Reshaping a nanobody against an SseB-like protein

An arginine stood on one of the target's strands, its positive charge paired with an aspartate from the binder's long CDR3 loop. The target was a type III secretion system SseB-like protein from Actinomycetes, possibly a single domain of it, and the binder was a nanobody. Nothing here was measured: structures and binding effects alike were computed predictions.

Target sequence: MAWRTTTDIREFLDAAGGFLRARPVDNTMLLTEAAYLEAFPDARDQLHGWWTGGGAFLQAPGHAPIVSLLPDEAWEPLAELLPGIPQLGVDARSVPRARSAWPGLTERLRIAVCRARPQKPVVGGRARTATTDDRDLLVSWYHELMAANPGDPSDLAYVVDFPLTYGGLTLWEVDGVPTAMAGRTPVIGGVTRVGASHGVHSEAAFAAACAEAATHADEVLVLTTDEDCEPLFERVRLGPWTNQ

Starting nanobody: QVQLQESGGGLVQAGGSLRLSCAASGHIPSISSMGWFRQAPGKEREFVGAIYWKNGSTSYADSVKDRFTISRDNAKNTVYLEMNNLKPEDTAVYYCAARVVLATWGFDFGLRRYWGQGTQVTVSS

Numbering ran sequentially along each chain, not by an antibody scheme. The charged pair was target R193 and binder D108. Next door, binder F109 lay against target M146, V159, G195 and A196. A script made each candidate from the best design so far, called the template.

The binder with Y52L, A103N and F109V was predicted to underperform the template by a wide margin. In the template, Y52 of CDR2 hydrogen-bonded to target H198, A103 of CDR3 rested on target N149 and D152, and F109 covered its largely nonpolar patch. The candidate could not be placed reliably on the target. Valine may have been too small to replace the ring, but any of the substitutions could have been responsible.

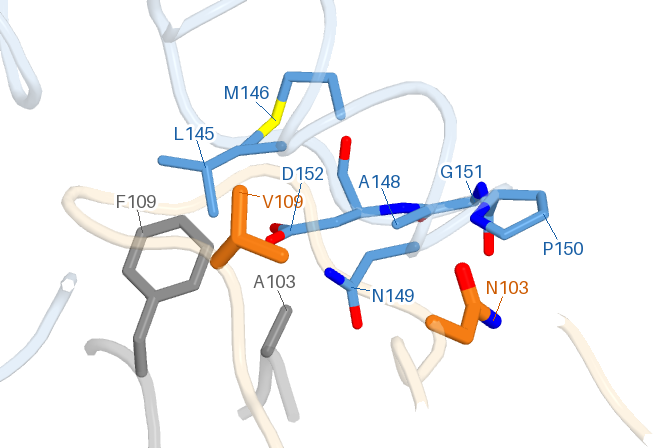
F109V and A103N laid onto the template's pose near target L145, M146, N149 and D152, with old side chains gray, new ones orange and target residues blue. These views use one predicted model apiece and draw its polar contacts as dashes; only those that persist from model to model count as bonds in the text.

Swapped into the template, G110D severely impaired predicted binding. This CDR3 glycine had only grazed target I111 and L223, and the aspartate version found no convincing pose. A charge was probably costly beside those two hydrophobic side chains.

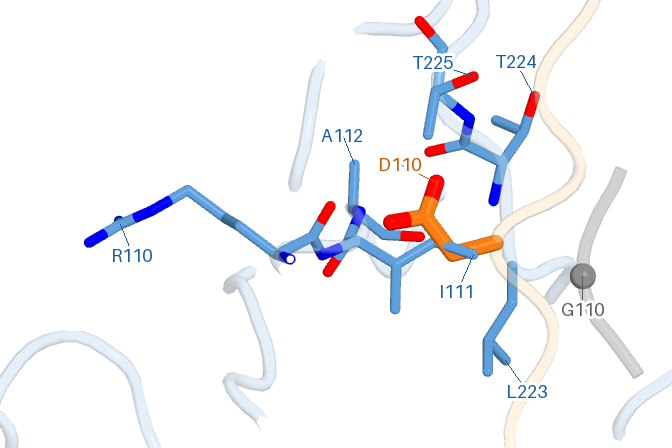
G110D overlaid on the template's pose beside target I111, L223 and T224.

Under W105H, G106E and G110R, all in CDR3, the interface was expected to become much weaker. Binder W105 had spread across target L109, I111 and R235 through R237, while the G106 backbone bonded to target S154. No dependable pose emerged. Arginine again put a charge at position 110, a plausible problem that could not be separated from the other two changes.

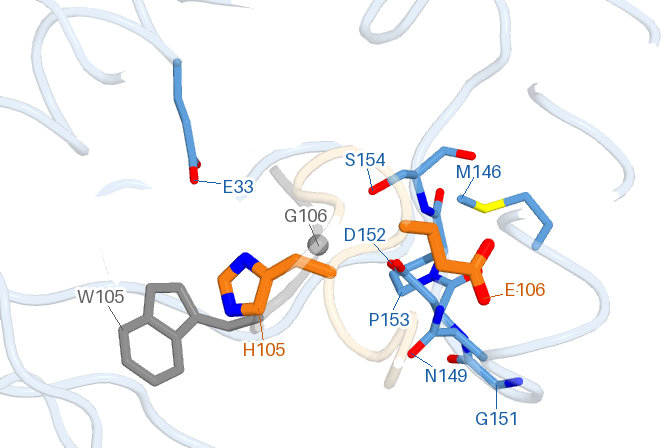
W105H and G106E overlaid on the template's pose near target E33, D152 and S154.

The binder with F107G and G110A was predicted to outbind the template, and it took over that role. F107 had touched target E33, Y36, A60, H63 and Y158. Glycine gave up those contacts and made a backbone hydrogen bond to target S154, which binder G106 released. Meanwhile, A110 settled against target I111 and L223. A methyl group seemed to suit the spot where charges had fared badly, although neither substitution could claim the gain alone.

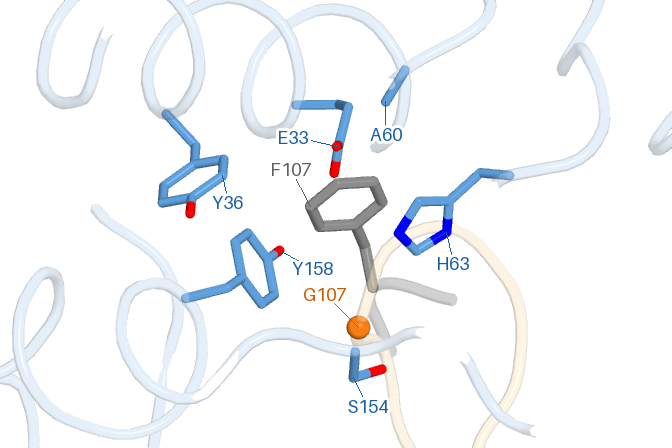
F107G among target E33, Y36, H63, S154 and Y158.

Introduced into this new template, K54P, L111T and R112K reduced computed binding. In CDR2, proline lost the lysine's faint contact with target E144. In CDR3, T111 kept the leucine's backbone bonds to target L223, T224 and T225, and K112 stayed on T225 while adding a salt bridge to target D226. However, binder V101 and A103 both lost their backbone bonds to target N149, which may have outweighed the new charge pair.

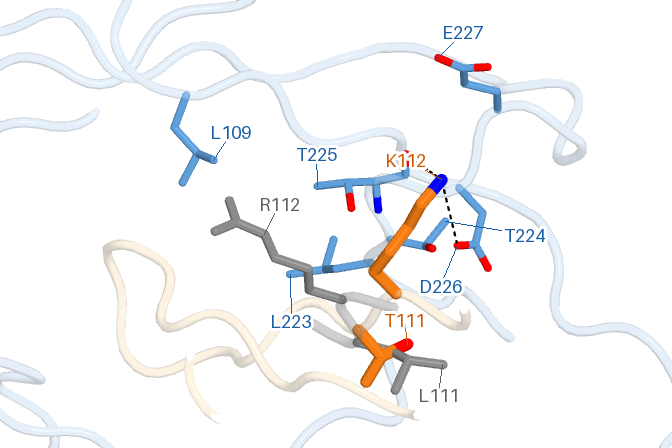
L111T and R112K alongside target L223 through E227.

With G106R, G107R and R112K, the modelled interface became weaker. Binder R106 reached target I66, where glycine had made only glancing contacts elsewhere. R107 retained the backbone bond to target S154 and added salt bridges to target E33 and D155. On the other hand, K112 lacked the arginine's hydrogen bond to target T225, and binder F109 slipped off target V159. Two long side chains may have disturbed the loop's fit more than their contacts repaid.

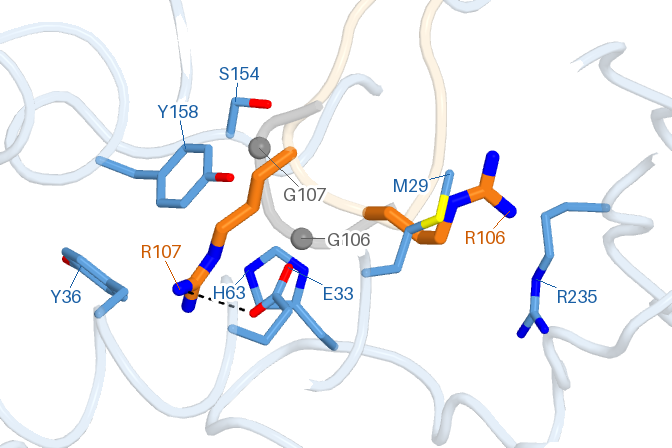
G106R and G107R near target E33, Y36, H63, S154 and Y158.

The binder with P29S, K54A and W105G outperformed the template in predicted binding, and all three were carried forward. Position 29 in CDR1 had no lasting target contact before or after, and position 54 still just brushed target E144. The visible change was at 105: tryptophan, by then lying on target I66, G89 and R235 through R237, gave way to a glycine whose backbone bonded to target D152. Binder L111 also gained contact with target F206. Removing bulk perhaps let the loop settle, though W105G was never tested alone.

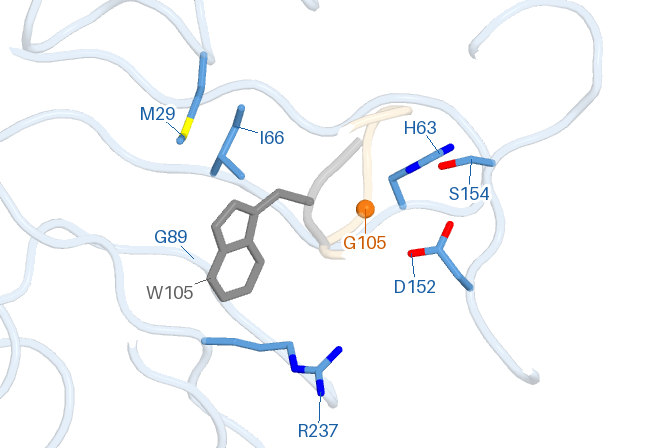
W105G with target I66, G89, D152 and R237.

Placed in that template, G107S lowered predicted affinity. The glycine's backbone bond to target S154 was replaced by a backbone bond and packing with target Y158, contacts the original phenylalanine had also made. Together with the arginine result, this suggested that the loop sat best with no side chain here.

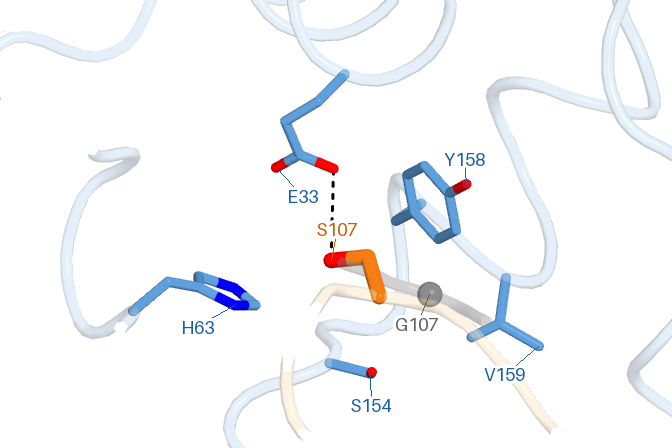
G107S beside target S154 and Y158.

Under S59L, V101Q and A103Y, the computed interface became far weaker. S59 in CDR2 had hydrogen-bonded to target H201, V101 had leaned on target L145, and both V101 and A103 had held target N149 through their backbones. The candidate had no trustworthy pose. A lost hydroxyl, a polar group beside a leucine and a large ring replacing a methyl were all possible causes.

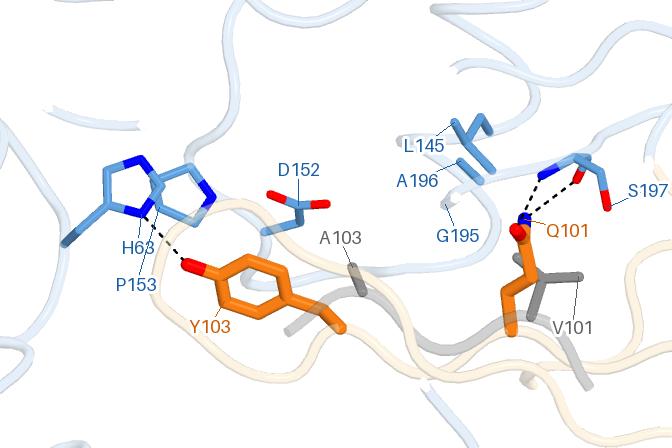
A103Y and V101Q near target L145, D152 and A196.

The binder with L111F was predicted to fall far short of the template. Phenylalanine touched target F206 just as leucine had, and kept the backbone bonds to target L223, T224 and T225. The contacts did not explain the drop, though the larger, rigid ring may have fitted poorly.

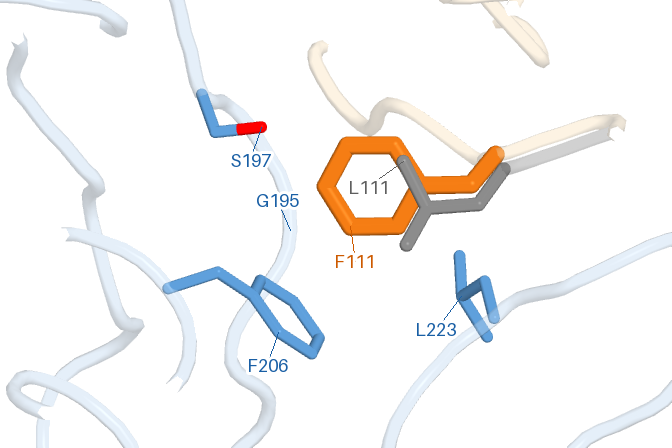
L111F among target G195, S197, F206 and L223.

Swapped into the template, D108Q impaired modelled binding. Aspartate had formed the salt bridge with target R193 and rested against target L223, whereas glutamine managed only a hydrogen bond to R193. A neutral amide was apparently an inferior partner for that positive charge.

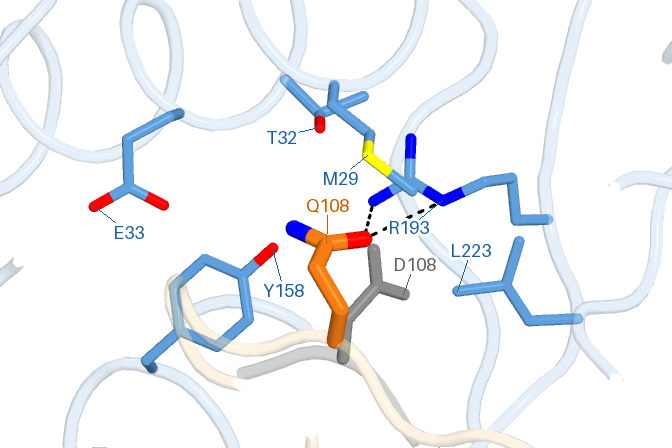
D108Q beside target R193 and L223.

With V101F and G106A, the interface was expected to weaken sharply. Binder position 101 moved from target L145 to A196 and lost its bond to target N149, while position 106 traded a backbone bond to target H63 for contact with target I66. Between them, binder A103 let go of N149, and G105 of target D152. Added bulk at either position probably displaced this stretch of backbone.

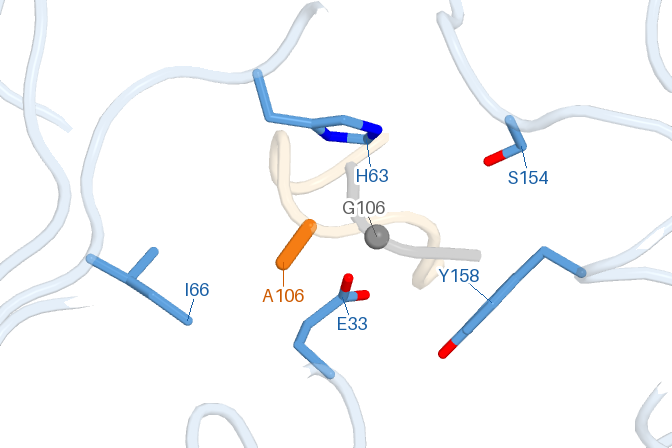
G106A near target H63, I66 and S154.

The binder with G105P was predicted to trail the template badly. Glycine had bonded through its backbone to target D152, and the proline version could not be positioned with confidence. Proline has no backbone NH and restricts the chain's angles, either of which could have upset this part of the loop.

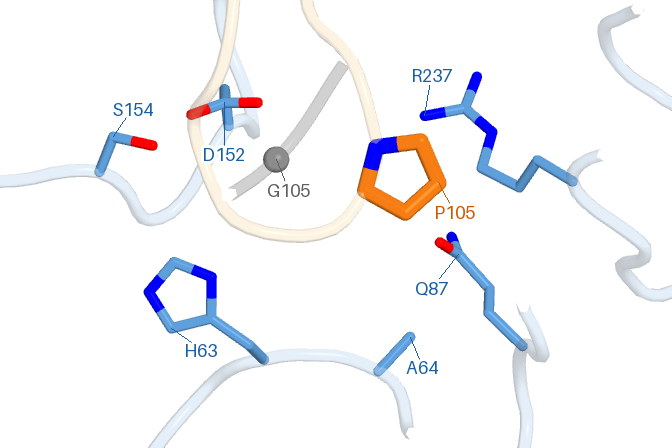
G105P overlaid on the template's pose near target H63, D152 and R237.

Introduced into the template, Y52F greatly boosted predicted binding and was kept. The CDR2 ring still lay against target H198, G199 and V200, but the hydrogen bond to H198 was gone. The contacts alone did not account for the gain. Perhaps that bond had never repaid the cost of taking the hydroxyl out of water.

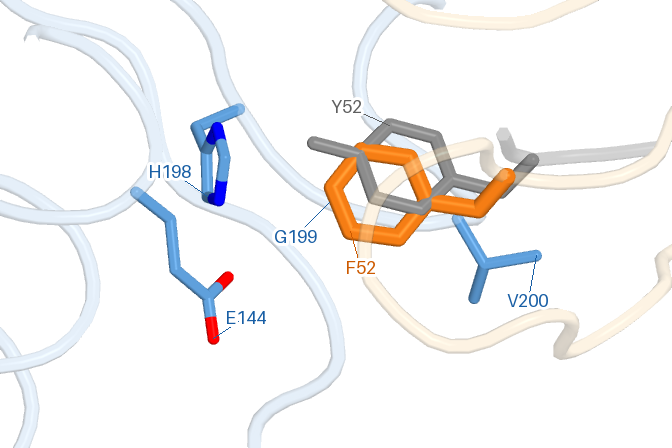
Y52F against target H198, G199 and V200.

That candidate was the best overall. It carried P29S, Y52F, K54A, W105G, F107G and G110A, had a confidently modelled interface, and was predicted to bind far better than the starting nanobody.

Final nanobody: QVQLQESGGGLVQAGGSLRLSCAASGHISSISSMGWFRQAPGKEREFVGAIFWANGSTSYADSVKDRFTISRDNAKNTVYLEMNNLKPEDTAVYYCAARVVLATGGGDFALRRYWGQGTQVTVSS

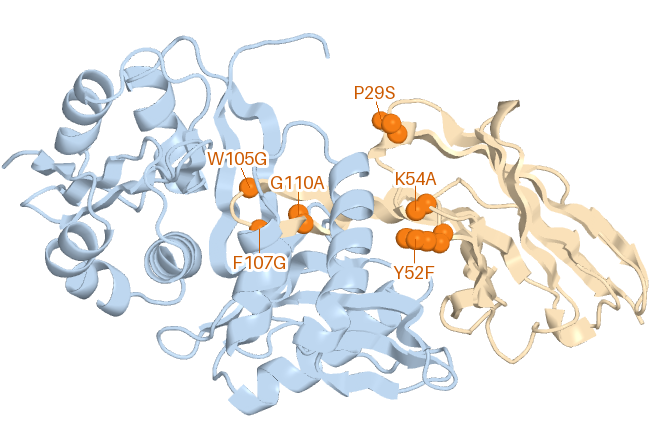
The whole final complex, with the target pale blue, the binder pale orange and side chains that differ from the start as orange spheres.

For this target, the predictions favored a CDR3 that was slim in the middle and gripped with its backbone. Glycines at binder positions 105 to 107 bonded to target D152, H63 and S154, while the compact V101 and A103 held target N149. Beyond them, the preferred binder had a negative charge at 108 for target R193, a small nonpolar residue at 110 against target L223, and leucine at 111 beside target F206. In CDR2, it had a ring without a hydroxyl at 52. Binder F109 on the nonpolar patch, and R99 and R113 paired with target E203, also carried the interface, although none was tested alone.

The predictions disfavored aspartate at binder position 110, proline at 105, an aromatic ring at 111, a neutral amide at 108 and even a small side chain at 107. Candidates that enlarged 101, 103 or 106 alongside other changes also lost ground, and extra salt bridges brought no net gain when existing backbone bonds or packing were lost with them.